Client: Which surface of the target does this nanobody cover?

Consultant: The target is a tail assembly chaperone from Ktedonobacteraceae. The binder covers a mostly helical face and the strands beside it, where hydrophobic side chains lie among charged ones. Every structure and outcome here is computed, and none comes from a measurement.

Client: Here is the target: MSEQFLFDDFFVAQDASDEGELIEVEINDRLVPVYIKRGLSFEDKAAAKAVGVKQRVKPNGEVEIVSMDEAAFAVELLYRCIVSWPFVYSSGRKVPVSRENIRLMLSEGAEAVAQVLLQRINKKREAKQPFTTPSE

And the starting binder: EVQLVESGGGVVQPGGSLRLSCAASGSTDSILPMAWYRQAPGKQRELVALIDVFGDTLSADSVKGRFTISRVNAKDTVYLQMNSLRPEDTALYYCYMRNFRWDGGINYWGQGTLVTVSS

Backbone model:
Amino acid sequence: MSEQFLFDDFFVAQDASDEGELIEVEINDRLVPVYIKRGLSFEDKAAAKAVGVKQRVKPNGEVEIVSMDEAAFAVELLYRCIVSWPFVYSSGRKVPVSRENIRLMLSEGAEAVAQVLLQRINKKREAKQPFTTPSE
Amino acid sequence: EVQLVESGGGVVQPGGSLRLSCAASGSTDSILPMAWYRQAPGKQRELVALIDVFGDTLSADSVKGRFTISRVNAKDTVYLQMNSLRPEDTALYYCYMRNFRWDGGINYWGQGTLVTVSS
């Protein structure tokens, strides 16, 4: 029966040992394997919005966009979503996933990873509310 | 380069419904913030509804519960479902999109589609 309120349908698991979901992103003409979280929690989305997109709903209900910082938004989004990436220094030491290192990525690469994440999030939302006509 | 084309405007009686649509020409693979704005004669342009990159929506209080914004990302298309229309909703309705870029976004505006609510 599909009437149960299963945890996995309503929550994002926070398991430090979970390697995440593999995506491949083209950066600098190379396919880069990146592991991302299987989903974003409310807290993750709120954190990214707090640094990158400021909106205000006035007491009279009017909505105002106060500022936009796409770079800050993308850095926080990537930081919250990336579990691991394959980058190494010339020494062979792994590059840690950190906000500082994300800020140093080539802009096209960071944008590409962010867009794959956003596309996945929106695809799941559309799948739950498919946009179809009644007729075939 | 992206151009936005609105459609679905027209004349409707109070209490009626319309669905506006906005299609982007010059296809993009990107998830972008999109919105509807309106401008009534003699008034400043105002935000009506917005859908962000996560698919979360916000609406102006004047239309809350009556207007719903939605998006079909595969076609870069945004809709505005307008129910329980009132004469004060009469305005030119503009589609808005902000191109997500690391070095700052670019704002795109449509030409507008006219909605007239009158007896």

Numbering runs sequentially along each chain, with no antibody scheme. Call the best design so far the template. If we swap in Asp56Thr, does the binder hold on any differently?

Consultant: Yes, it is predicted to lose some hold. Asp56, in the binder's CDR2 loop, forms salt bridges with the target's Lys45, Lys49 and Arg125. Threonine is uncharged and finds no lasting partner there, which probably explains the loss. The template stays.

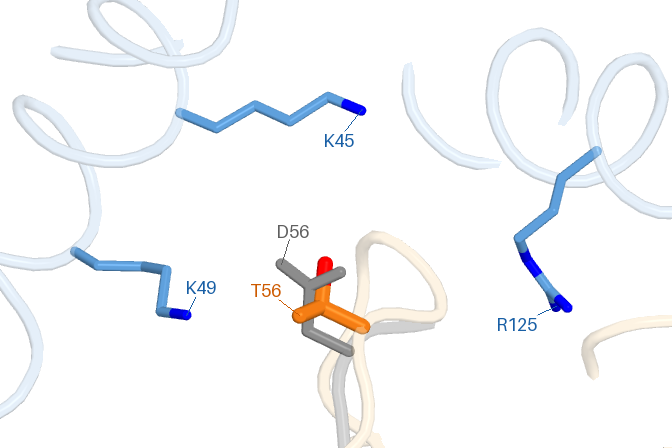
Asp56Thr, with the old side chain in gray, the new one in orange, and the target's Lys45, Lys49 and Arg125 in blue. Dashes in these pictures mark polar contacts in a single prediction; a bond that most other predictions lack is treated as absent in the text.

Client: Is Arg98Lys likely to hurt the interaction?

Consultant: Yes, the prediction is that it hurts. Arg98 in CDR3 lies against the target's Met68 and pairs with its Glu70. Lysine keeps the salt bridge but leaves Met68, and the binder's Leu58 slips off the target's Val63. Charge alone seems insufficient, so we keep arginine, with its longer reach and flat tip.

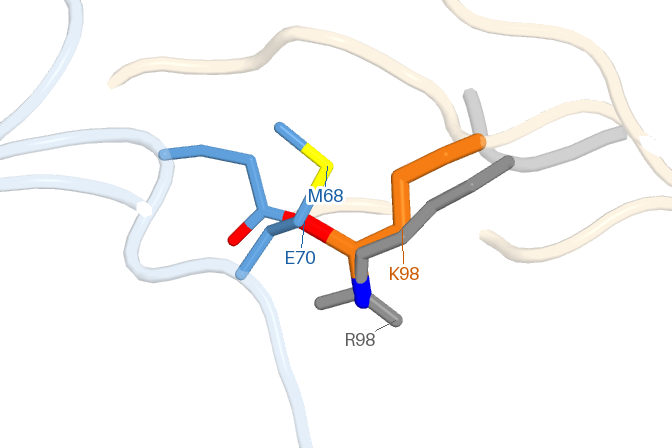
Arg98Lys beside the target's Met68 and Glu70.

Client: Rate Asp56Asn: helps, hurts, or neutral?

Consultant: It hurts badly in the modelling, and we drop it. Asparagine has nearly the shape of aspartate but lacks the charge for those salt bridges. This mutant cannot be placed reliably on the target, so contacts cannot explain why it falls so far.

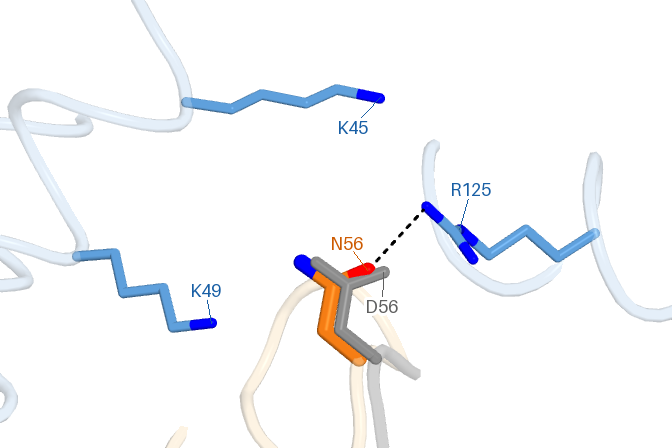
Asp56Asn with the target's Lys45, Lys49 and Arg125.

Client: Would Pro33Met strengthen the binder's grip?

Consultant: Yes, it strengthens predicted binding. Pro33 in CDR1 has no stable contact, whereas the long, flexible methionine reaches the target's Met68, and that hydrophobic contact plausibly supplies the gain. Nearby, the binder's Ser30 gains hydrogen bonds to the target's Gln115, while binder residues Asp29 and Ile31 lose backbone bonds to the target. This mutant becomes the template.

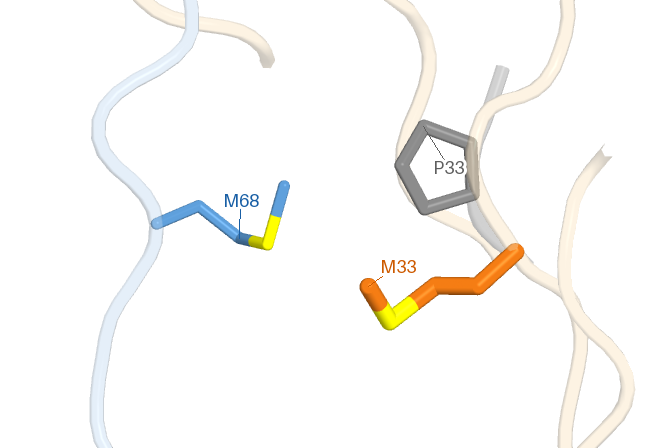
Pro33Met next to the target's Met68.

Client: Following Phe54Ser, how does the binder compare with the template?

Consultant: It is predicted to bind far worse. Phe54 in CDR2 nestles among the target's Leu40, Phe73, Leu77 and Ile121, flanked by Lys45 and Lys49. Small, polar serine reaches only Lys45, presumably leaving that hydrophobic pocket unfilled. The binder's Ser30 also loses its bonds to the target's Gln115. Phenylalanine stays.

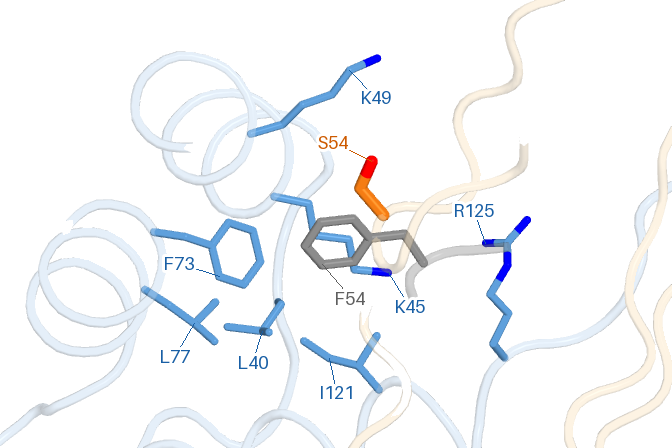
Phe54Ser among the target's Leu40, Lys45, Lys49, Phe73, Leu77, Ile121 and Arg125.

Client: Is the effect of Asp56Glu on affinity positive, negative, or null?

Consultant: Essentially null, as computed. In the current template Asp56 pairs with the target's Lys49, and glutamate does likewise. Set beside threonine and asparagine, this suggests that negative charge matters more here than length. The template keeps aspartate.

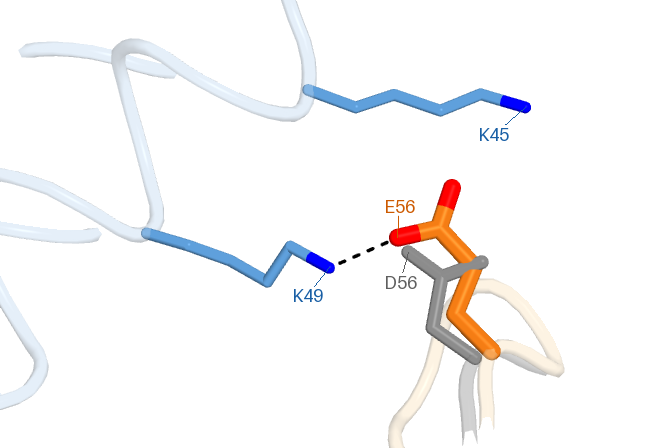
Asp56Glu near the target's Lys45 and Lys49.

Client: If we swap in Trp102Tyr + Gly105Ser, does the binder hold on any differently?

Consultant: Yes, its modelled hold weakens. Both edits are in CDR3. Tyrosine stays against the target's Ala71, Ala74, Ala110 and Glu111 and adds Ser107, but loses Val75, Ala114 and the backbone hydrogen bond with Ala71. Ser105 bonds to the target's Glu70, as the glycine backbone does, while the binder's Ser30 lets go of the target's Gln115. The blame cannot be divided between the edits, and neither is kept.

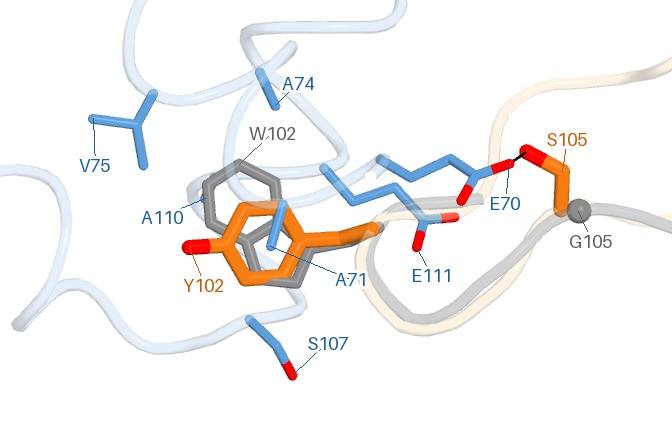
Trp102Tyr + Gly105Ser with the target's Glu70, Ala71, Ala74, Val75, Ser107, Ala110 and Glu111.

Client: Is Ser30Thr + Leu32Phe likely to hurt the interaction?

Consultant: No, it is expected to help. In CDR1, Phe32 keeps leucine's contacts with the target's Met68, Glu70 and Phe73 and extends to the target's Val53. Thr30, like serine, bonds to the target's Gln115 and touches its Leu118, though the bonds involving backbone go. The binder's own Val53 also settles against the target's Phe73. Fuller hydrophobic packing is a plausible reason, but neither edit is seen alone. Both enter the template.

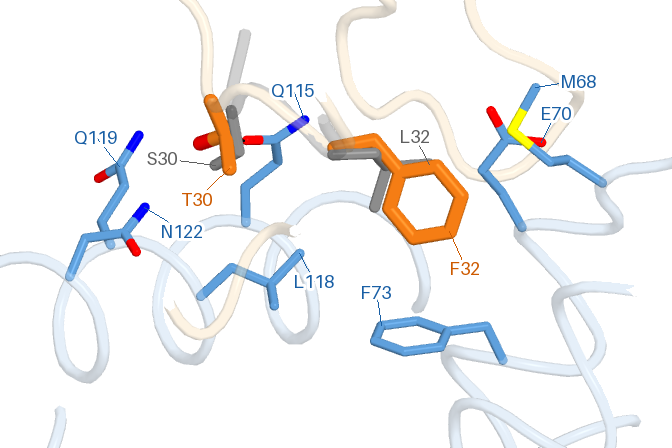
Ser30Thr + Leu32Phe with the target's Met68, Glu70, Phe73, Gln115 and Leu118.

Client: Rate Asp29Leu: helps, hurts, or neutral?

Consultant: Neutral, by prediction. Neither side chain at this CDR1 position engages the target persistently, so leucine apparently has nothing to bury itself against. The template is unchanged.

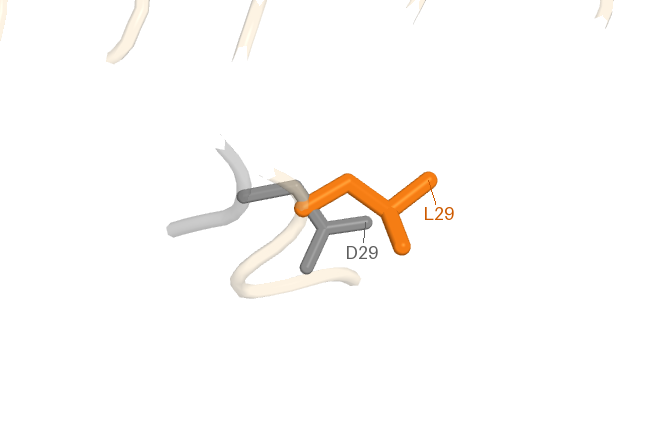
Asp29Leu, with no target residue close enough to be drawn.

Client: Would Thr30Ser + Arg98Asn strengthen the grip?

Consultant: No, the predicted grip is far weaker. Asn98 hydrogen-bonds to the target's Glu70 but gives up the salt bridge and the contact with its Met68. Ser30 merely rests on the target's Gln115, losing the hydrogen bond and Leu118, and the binder's Phe32 leaves the target's Val53. Given Arg98Lys, I suspect the missing arginine, though this pair cannot establish that. We keep neither edit.

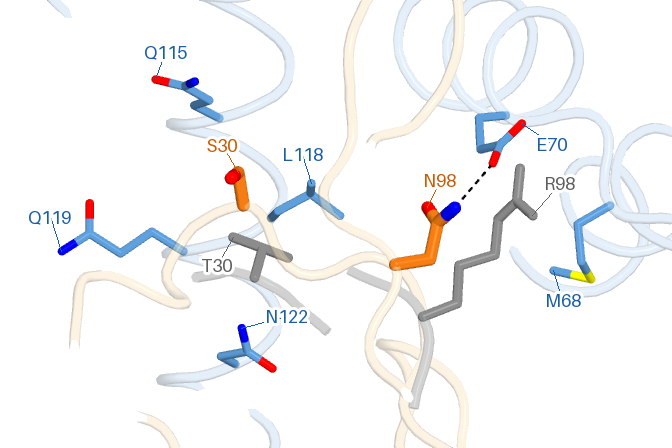
Thr30Ser + Arg98Asn with the target's Met68, Glu70, Gln115 and Leu118.

Client: Following Trp102Val, how does the binder compare with the template?

Consultant: It binds better in the predictions. Valine gives up tryptophan's packing against the target's Ala71 and Val75, yet still meets Ala74, Ala110 and Glu111 and keeps the backbone bonds with Ala71 and Glu111. Next door, the binder's Arg101 gains a salt bridge to the target's Glu111, and its Phe100 trades the target's Ala74 for Phe73. The smaller residue may let CDR3 seat better. This mutant is the new template.

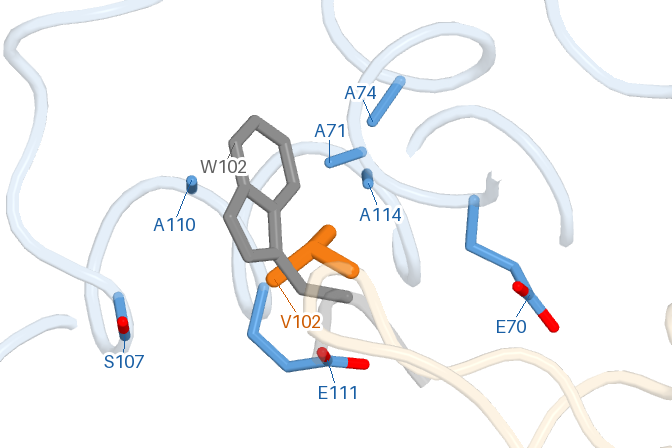
Trp102Val with the target's Ala71, Ala74, Ser107, Ala110, Glu111 and Ala114.

Client: Is the effect of Gly55Arg + Val102Ile on affinity positive, negative, or null?

Consultant: The computed effect is about null. Isoleucine reproduces valine's contacts. Gly55 in CDR2 only grazes the target's Arg125, whereas arginine lies along it and forms a salt bridge with the target's Glu126. That brings no evident gain, perhaps because the neighbouring positive charges offset it. Neither edit is carried forward.

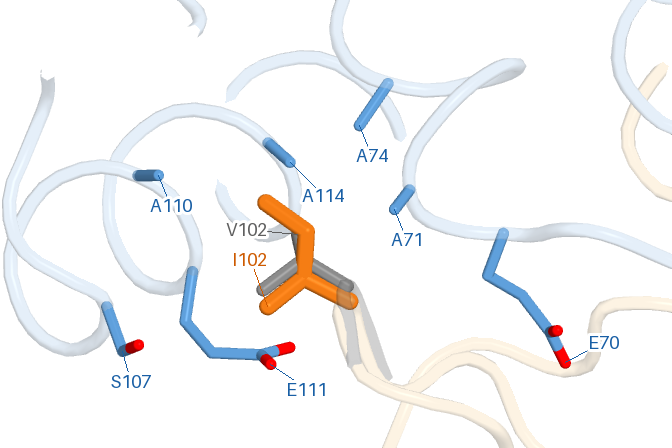
Val102Ile with the target's Ala71, Ala74, Ala110 and Glu111.

Client: If we swap in Leu58Ile, does the binder hold on any differently?

Consultant: Not really; the predicted hold is much as before. Leu58 in CDR2 just brushes the target's Gln55 and Val63, and isoleucine brushes those and Ile65. Such glancing contacts probably contribute little, and new contacts elsewhere make no clear difference. Leucine stays.

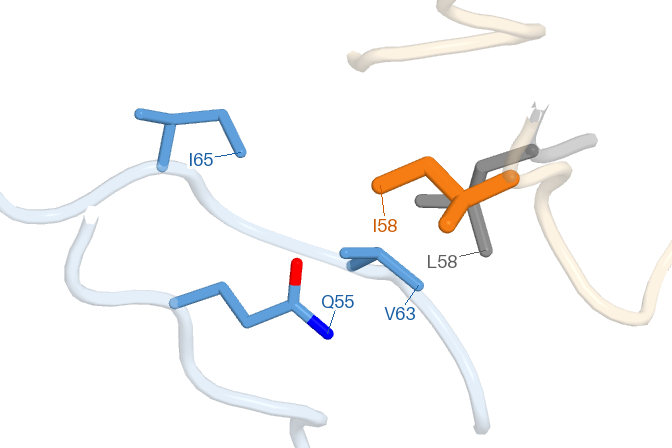
Leu58Ile near the target's Gln55, Val63 and Ile65.

Client: Is Leu58His likely to hurt the interaction?

Consultant: No, it is expected to stay about the same. Histidine only skims the target's Val63, and the binder's Leu50 loses touch with the target's Ile65 at no apparent cost. This edge seems to tolerate a polar ring too. The template stands.

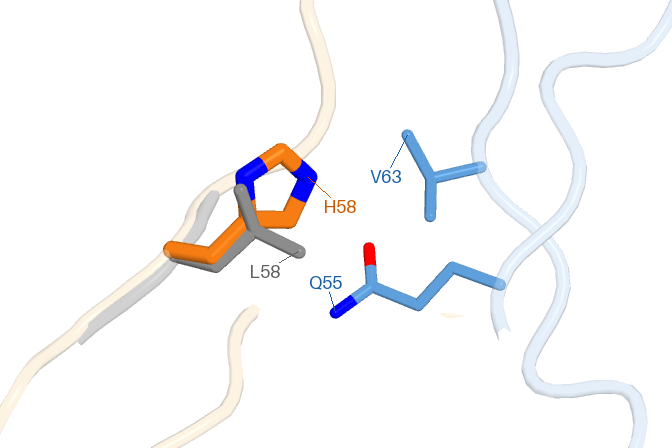
Leu58His near the target's Gln55 and Val63.

Client: Rate Phe32Ile: helps, hurts, or neutral?

Consultant: It hurts predicted binding. Isoleucine retains the target's Met68 and Phe73 but misses its Val53 and Glu70. The binder's Val53, Phe54 and Asn73 also lose contacts. Being hydrophobic seems not to be enough without the ring's reach, so Phe32 stays.

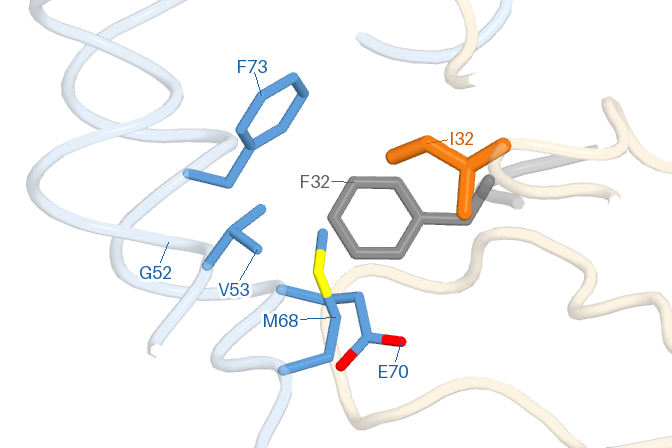
Phe32Ile with the target's Gly52, Val53, Met68, Glu70 and Phe73.

Client: Which design comes out best overall?

Consultant: The one carrying Ser30Thr + Leu32Phe + Pro33Met + Trp102Val. It is predicted to bind far better than the start, with a confidently modelled interface.

Its sequence is: EVQLVESGGGVVQPGGSLRLSCAASGSTDTIFMMAWYRQAPGKQRELVALIDVFGDTLSADSVKGRFTISRVNAKDTVYLQMNSLRPEDTALYYCYMRNFRVDGGINYWGQGTLVTVSS

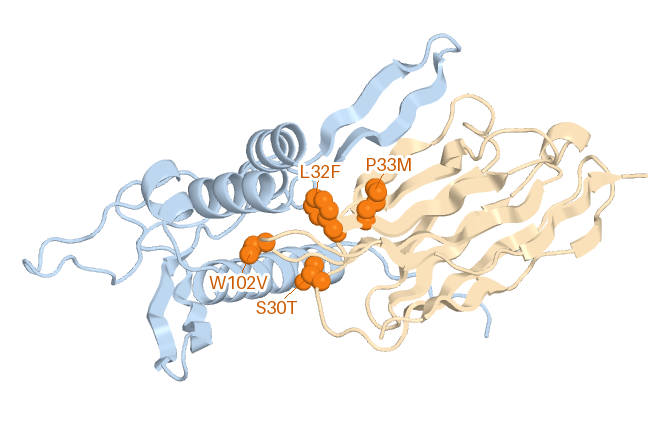
The whole final complex, with the target in pale blue, the binder in pale orange, and side chains that differ from the start as orange spheres.

Client: So what does this target want from a binder?

Consultant: The predictions favor a hydrophobic centre around the target's Met68 and Phe73. The binder supplies it with an aromatic ring at 54 filling the pocket, another at 32 reaching the target's Val53, and methionine at 33.

Around that centre, they favor matched charges: an acidic residue at binder position 56 for the target's Lys49, and arginine at 98 for the target's Glu70 and Met68. Threonine at binder position 30 suits the target's Gln115, though its separate contribution is unknown. At binder position 102, they prefer a compact, branched side chain that preserves the backbone hydrogen bonds.

They argue against neutralizing binder position 56, shortening Arg98, or trading the rings at 32 and 54 for smaller side chains. The substitutions at 29, 55 and 58 appear tolerated, but offer no predicted gain.